Student: What is the target, and where does the binder sit?

Tutor: It is the flagellar protein FlaF from Hyphomicrobiales. The site is a largely hydrophobic, helical surface with acidic residues at its edges. All structures and outcomes here come from comparing computed models, not from measurement.

Student: The target sequence is: MSVNESLFDRCIKLLLDAKAKGPGSHEANEAVQFARKLWIILIEDLGQAENALPPELKASLISIVFFILKEIQKLDEGEVADFDVLVEISESIRDGLSANPEMCE

The starting minibinder, 73 residues long, is: MSGLFEQLFERFGGSSEEFLEFFAKKLKSKKTLERMIKFFEELEEYEGVDKIAIKELLKYLKEALEELEEEEQ

Here is the predicted structure of the unmutated complex.
């Protein structure tokens, strides 16, 4: 299991605990803080000059991270009480890290 | 440092399209897809954004939303 897979597994666990306990809980605060740090590190990596991803893909990914950080900020400010959006996005990315696109279906 | 997105890109055979399609189709709620689509349609209007990249992302998100709506028919 890669470091990235472990970080996403922890992020998803924290987000699910936050969902179960609700906004304003210690679990919600912990999840928001962890997720914000994770996604800031990832967008900084996208901005590195040595990042070799295709420019169009990089632009798409930066746009996705902008959305994620905006949703995290809404949770932190109490504007929304809905962790499901972050859980789904995090699970989609986590699944991609371990997925075999040649799956039998 | 080689990061998350390089790992994902390699996993999808170096295909941006396969990754973006996979990402969008794993989003299983209309709520999530609708929020993302609204955000990216608004973002597309800003100066300095890569409109081609945003339009491609929107394509996959809208296809995923349409698929969910068809499953509910």
């Amino acid at each position: 299991m890669s470091v990235n897979e472990s970080l996403f597994d922890r992020c998803i666990k924290l987000l699910l605990d936050a969902k179960a306990k609700g906004p304003g809980s210690h679990e919600a605060n912990e999840a928001v803080q962890f997720a914000r740090k994770l996604w800031i590190i990832l967008i900084e990596d996208l901005g590195q000059a040595e990042n070799a991803l295709p420019p169009e893909l990089k632009a798409s990914l930066i746009s996705i991270v902008f959305f994620i950080l905006k949703e995290i900020q809404k949770l932190d400010e109490g504007e929304v009480a809905d962790f499901d959006v972050l859980v789904e996005i995090s699970e989609s990315i986590r699944d991609g890290l371990s997925a075999n696109p040649e799956m039998c279906e | 440092m080689s990061g998350l997105f390089e790992q994902l890109f390699e996993r999808f055979g170096g295909s941006s399209e396969e990754f973006l399609e996979f990402f969008a189709k794993k989003l299983k709620s209309k709520k999530t897809l609708e929020r993302m689509i609204k955000f990216f349609e608004e973002l597309e209007e800003y100066e300095g954004v890569d409109k081609i990249a945003i339009k491609e992302l929107l394509k996959y998100l809208k296809e995923a939303l349409e698929e969910l709506e068809e499953e509910e028919q």

What do the binder substitutions Phe23Gln, Lys31Arg and Phe39Ile do?

Tutor: They are predicted to impair binding severely. Gln23 hydrogen-bonds to target Ser92 but gives up the ring's packing on Ile64 and Ile89. Ile39 loses target Phe66 and Lys70, and Arg31 loses a salt bridge to target Asp84. Reduced hydrophobic coverage is a likely cause.

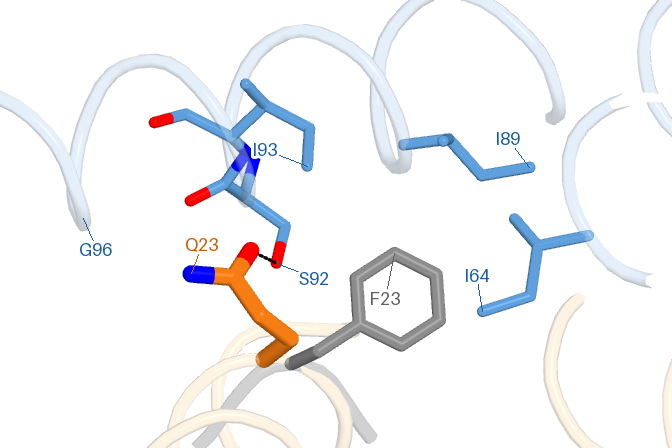
Phe23Gln, with the old side chain gray, the new one orange, and target residues including Ile64, Ile89 and Ser92 blue. In every panel, a dashed line is a polar contact in that particular model; the text counts only contacts that most of the models share.

Student: What about Phe5Leu, Phe22Trp and Thr32Glu?

Tutor: This mutant is also predicted to impair binding greatly. It cannot be placed reliably, so its contacts are unknown. Thr32 hydrogen-bonds to target Glu88, which might repel a glutamate.

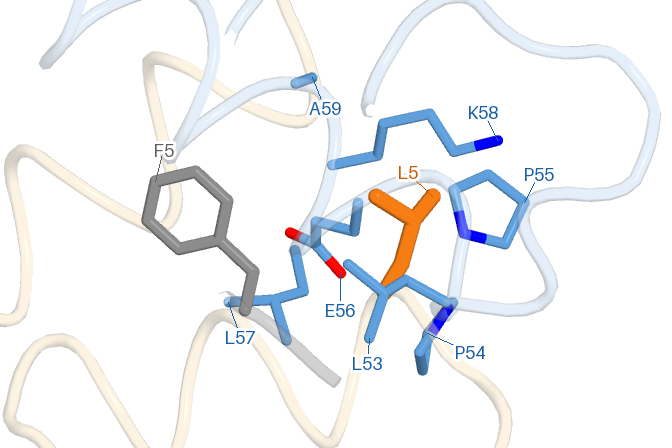
Phe5Leu, overlaid on the earlier pose, with target Leu53, Pro54 and Leu57.

Student: And Phe5Ile, Arg11Glu and Phe39Trp?

Tutor: Predicted binding is badly impaired. Ile5 gains target Leu42 and Leu53 but leaves Leu61, and Glu11 loses arginine's hydrogen bonds to the target backbone from Leu97 to Ala99. Trp39 keeps its partners, so the other two look more suspect.

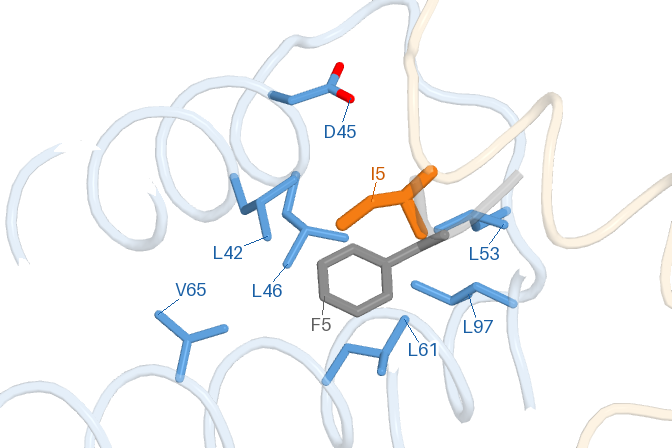
Phe5Ile with target Leu42, Leu46 and Leu61.

Student: How do Phe22Tyr, Phe40Arg and Leu57Asn fare?

Tutor: They are predicted to impair binding sharply. Tyr22 loses target Asp95, Arg40 loses target Phe67, and Asn57 only grazes target Ile64. Polar side chains probably suit the greasy patch around those last two poorly.

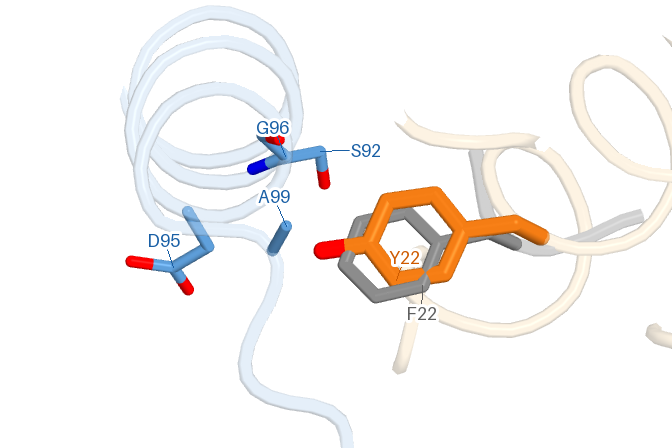
Phe22Tyr with target Asp95, Gly96 and Ala99.

Student: What happens with Leu8Ile, Arg11Asn and Arg35Lys?

Tutor: Together they are predicted to improve binding, and this mutant replaces the start as the best design so far. Ile8 still rests on target Gly96 and Leu97, and Lys35 keeps the salt bridges to target Glu71 and Asp82. Asn11 hydrogen-bonds to the target backbone at Gly96 and Leu97. A short amide may fit there more neatly than arginine, though no substitution can be credited alone.

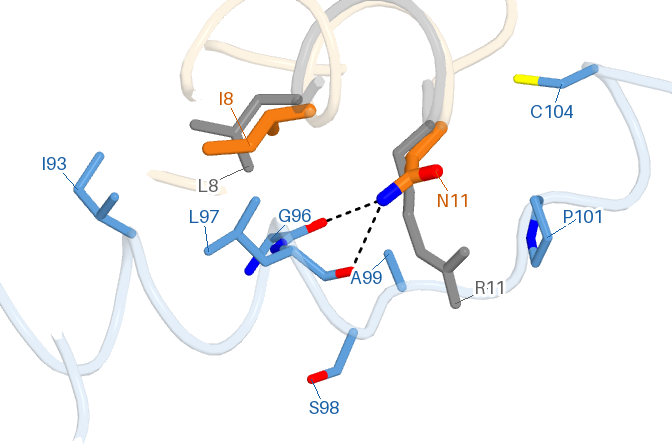
Arg11Asn and Leu8Ile with target Gly96, Leu97 and Ser98.

Student: Building on that, what of Phe9Lys and Met36Trp?

Tutor: The pair is predicted to impair binding heavily. Lys9 keeps the ring's partners and Trp36 adds target Ile64, so their contacts don't explain it. Elsewhere, binder Met1 loses some packing.

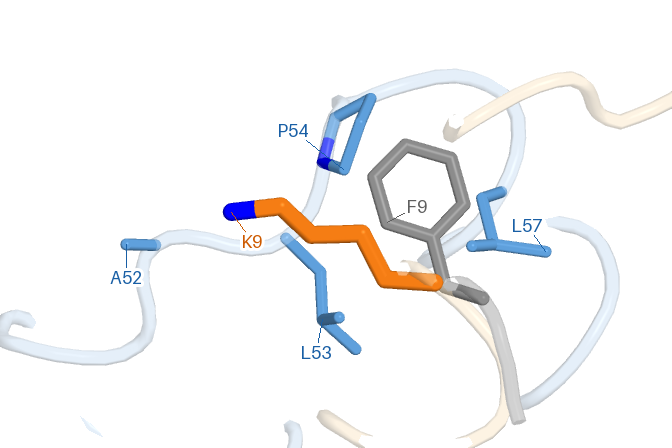
Phe9Lys with target Leu53, Pro54 and Leu57.

Student: And Lys35Met with Glu56Ser?

Tutor: Predicted binding is essentially unchanged, so neither is kept. Met35 trades its salt bridges for packing on target Val85, while Ser56 removes a negative charge near the target's own Glu56. The effects may be small, or may cancel.

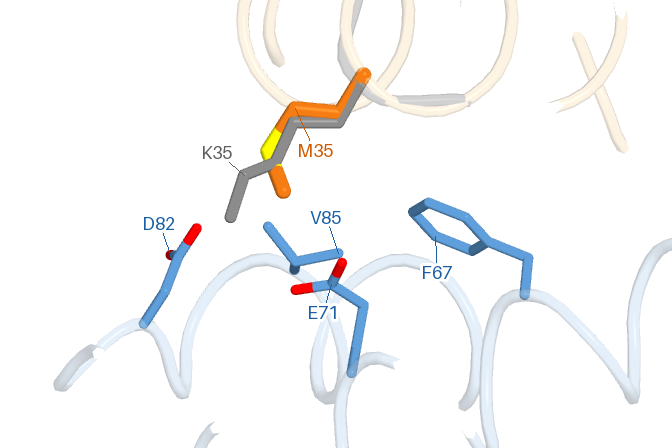
Lys35Met with target Phe67, Glu71, Asp82 and Val85.

Student: What do Phe5Trp, Lys35Arg and Ile52Lys give?

Tutor: They are predicted to impair binding. Trp5 reaches further, to target Trp39 and Ile93, but binder Ile8 and Phe19 lose contacts, perhaps displaced by the larger ring. Arg35 keeps the salt bridges, and Lys52 lets go of target Glu56.

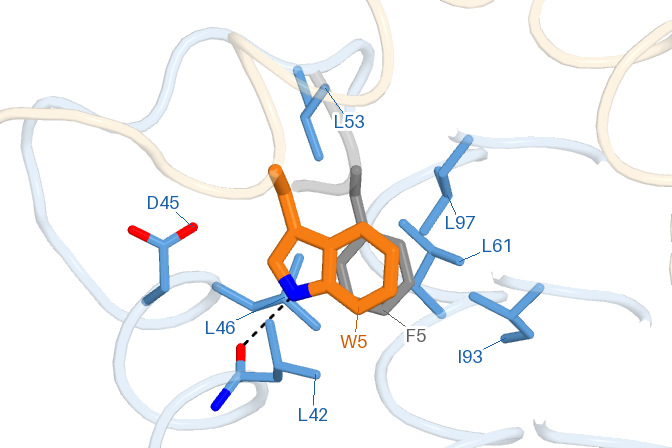
Phe5Trp with target Leu42, Leu46 and Ile93.

Student: What if Phe5Trp and Lys35Arg come with Met1Asp?

Tutor: Again, predicted binding is impaired. Asp1 abandons methionine's hydrophobic contacts, including target Leu7, Leu38 and Ile41. Trp5 again spreads widely, while binder Leu4 loses target Phe8 and Leu97. One residue touching more need not mean a better overall fit.

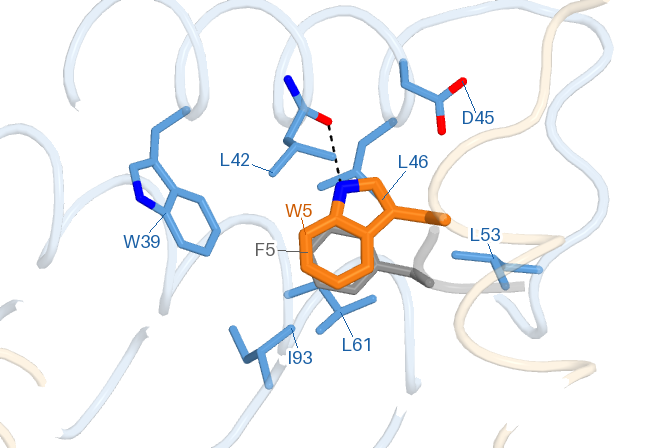
Phe5Trp with target Trp39, Leu42 and Leu61.

Student: How about Phe5Met, Gln7Phe and Ala53Val?

Tutor: These are predicted to impair binding strongly. Met5 loses target Leu46 and Leu61, Phe7 moves from target Leu97 to Asn4, and Val53 loses the backbone hydrogen bond to target Ser60. The binder appears to sit differently.

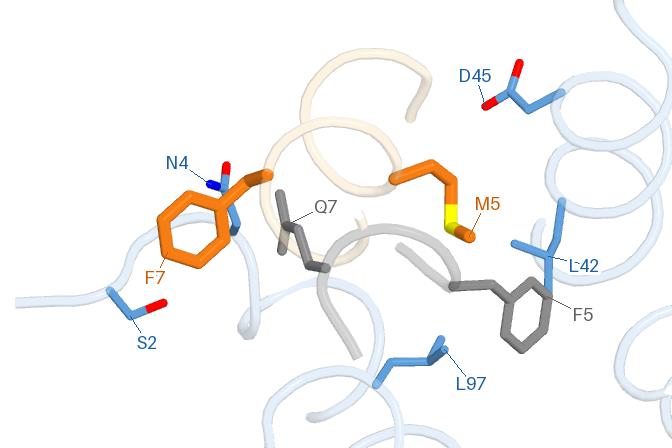
Phe5Met and Gln7Phe, with the old binder overlaid on the new pose, and target Asn4, Leu42 and Leu97.

Student: And Leu4Val with Phe9Tyr?

Tutor: This mutant is predicted to improve binding and becomes the best design so far. Both positions keep their partners: Val4 lies against target Asn4, Phe8, Leu42 and Leu97, and Tyr9 against target Leu53, Pro54 and Leu57. Binder Phe5 now also reaches target Val65, and binder Ile8 reaches target Ile93, suggesting that the first helix settles more snugly.

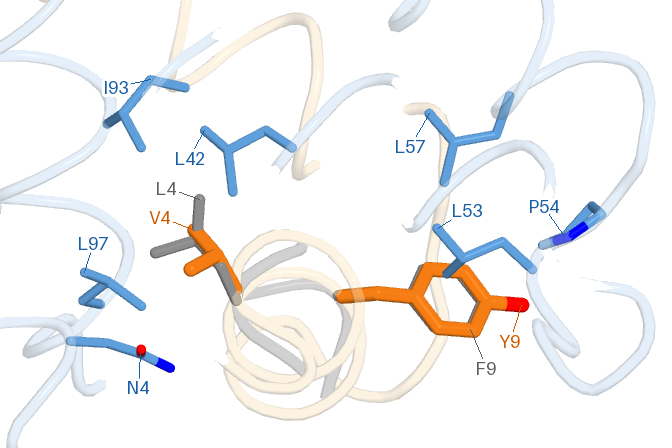
Leu4Val and Phe9Tyr with target Leu42, Leu53, Pro54 and Leu97.

Student: From there, what do Phe5Ala, Phe19Leu and Phe23Met do?

Tutor: They are predicted to impair binding drastically. Ala5 touches only target Leu53, Leu19 loses target Leu61, and Met23 loses target Ile64 and Ile89. Removing these rings probably leaves the hydrophobic centre underfilled.

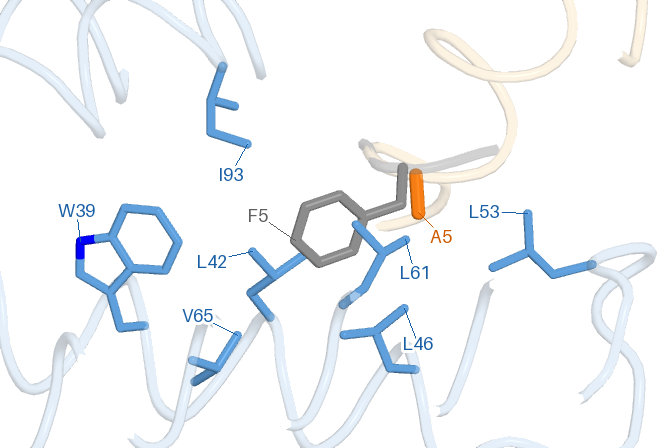
Phe5Ala with target Leu42, Leu46, Leu61 and Val65.

Student: What about Phe5Trp with Ala53Gly?

Tutor: That combination is predicted to impair binding. Trp5 gains contacts including target Ile93 but loses Val65, while binder Ile8 comes off that same isoleucine, hinting at crowding. Gly53 loses the methyl group that touches target Ala59.

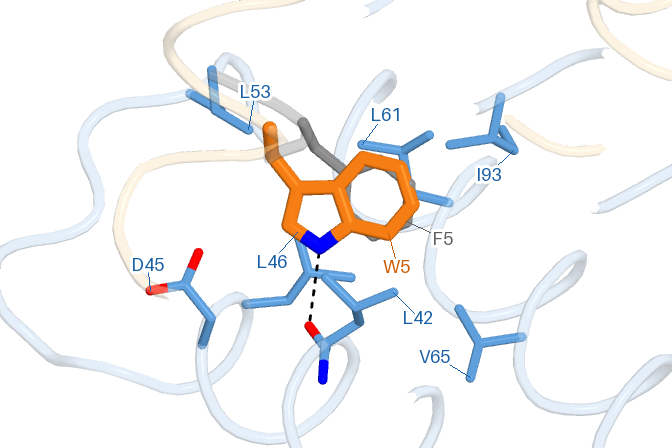
Phe5Trp with target Leu61, Val65 and Ile93.

Student: And Glu6Met, Phe23Ala and Ala53Leu?

Tutor: Predicted binding is greatly impaired. Ala23 keeps only its backbone hydrogen bond to target Ser92, and Leu53 shifts from target Ala59 and Ser60 to Glu56 and Leu57. Met6 removes a like charge near target Asp45, but any benefit seems outweighed.

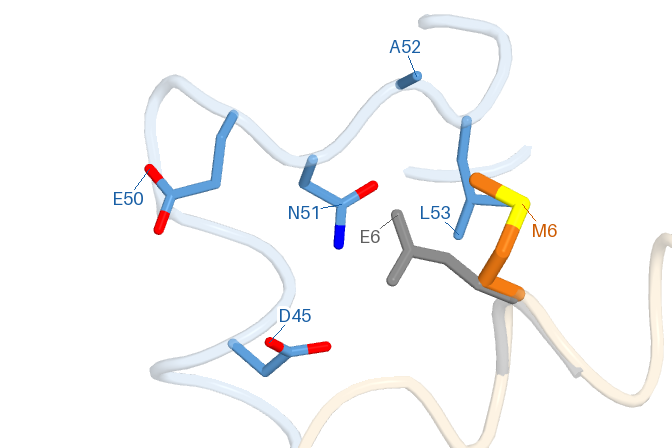
Glu6Met with target Asp45, Ala52 and Leu53.

Student: What comes of Met1Gln, Phe39Tyr and Ala53Gly?

Tutor: Predicted binding stays about level, and the best design so far stands. Gln1 has no stable contact, Tyr39 holds target Phe67 and Lys70 but not Phe66, and Gly53 keeps its backbone bond. Glycine's apparent tolerance here points toward Trp5 as the trouble in their earlier pairing.

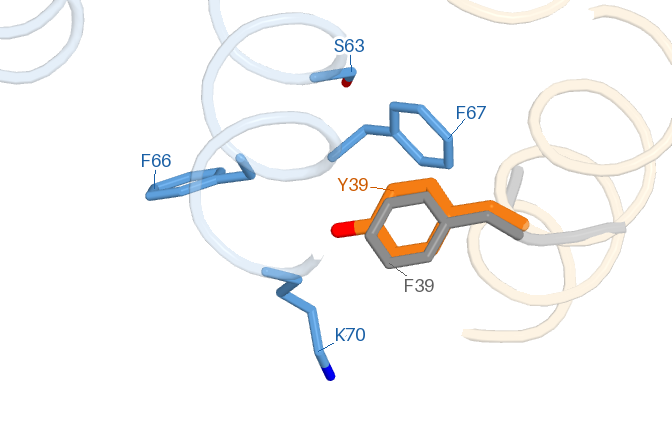
Phe39Tyr with target Phe66, Phe67 and Lys70.

Student: How do Asn11Met, Leu20Ala and Ser29Tyr fare?

Tutor: They are predicted to impair binding severely. Met11 loses the hydrogen bonds to the target backbone, and Ala20 no longer reaches target Leu57 or Ser60. Tyr29 swaps a side-chain hydrogen bond with target Glu88 for one with Asp82. Any of these could matter.

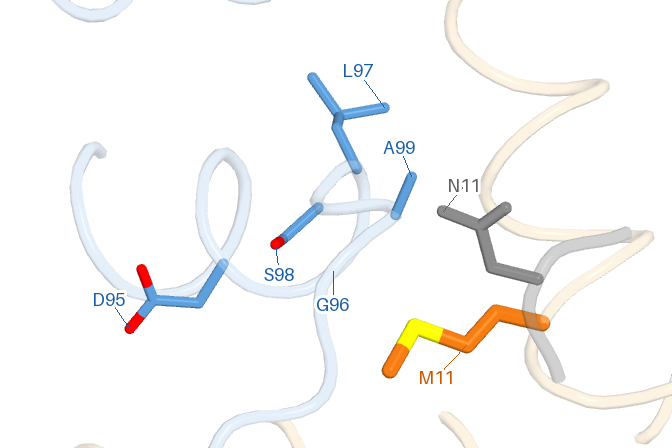
Asn11Met with target Gly96 and Leu97.

Student: And Ser29Thr with Asp50Leu?

Tutor: This mutant is predicted to impair binding by a wide margin. Thr29 preserves the bonds to target Glu88, and Leu50 merely brushes target Ala59, where aspartate packs. Such small contact changes don't explain the drop.

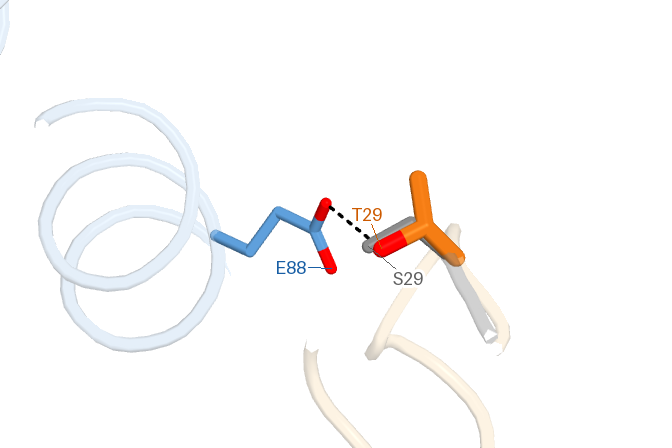
Ser29Thr with target Glu88.

Student: Which design is best overall?

Tutor: The one carrying Leu4Val, Leu8Ile, Phe9Tyr, Arg11Asn and Arg35Lys, which is predicted to bind better than the start and has a confidently modelled interface: MSGVFEQIYENFGGSSEEFLEFFAKKLKSKKTLEKMIKFFEELEEYEGVDKIAIKELLKYLKEALEELEEEEQ

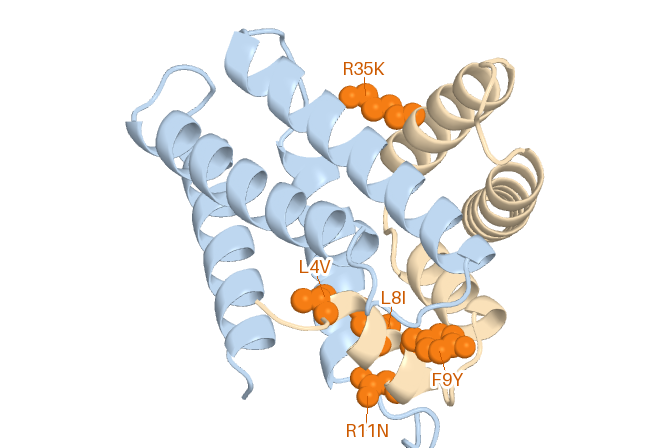
The final complex, with the target pale blue, the binder pale orange and the substituted side chains as orange spheres.

Student: So what does this target want from a binder?

Tutor: The predictions favor a closely fitted hydrophobic centre. Binder Phe5 sits among target Leu42, Leu46, Leu61 and Val65, and binder Phe23 covers target Ile64, Ile89 and Ile93. Binder Phe19 and Leu20 meet target Leu57, while rings at binder positions 39 and 40 meet target Phe67. On the first helix, they favor branched Val4 and Ile8 with aromatic Tyr9.

At the rim, they favor short hydrogen-bonding side chains: binder Asn11 for the target backbone, and binder Ser29 and Thr32 for target Glu88. Binder lysines 26, 31 and 35 pair with target acids, though the charge at 35 may be dispensable.

They disfavor mutants that enlarge or shrink binder Phe5, remove the ring at 23, or put polar groups on hydrophobic patches. Since substitutions always come in groups here, each single-position preference remains an inference.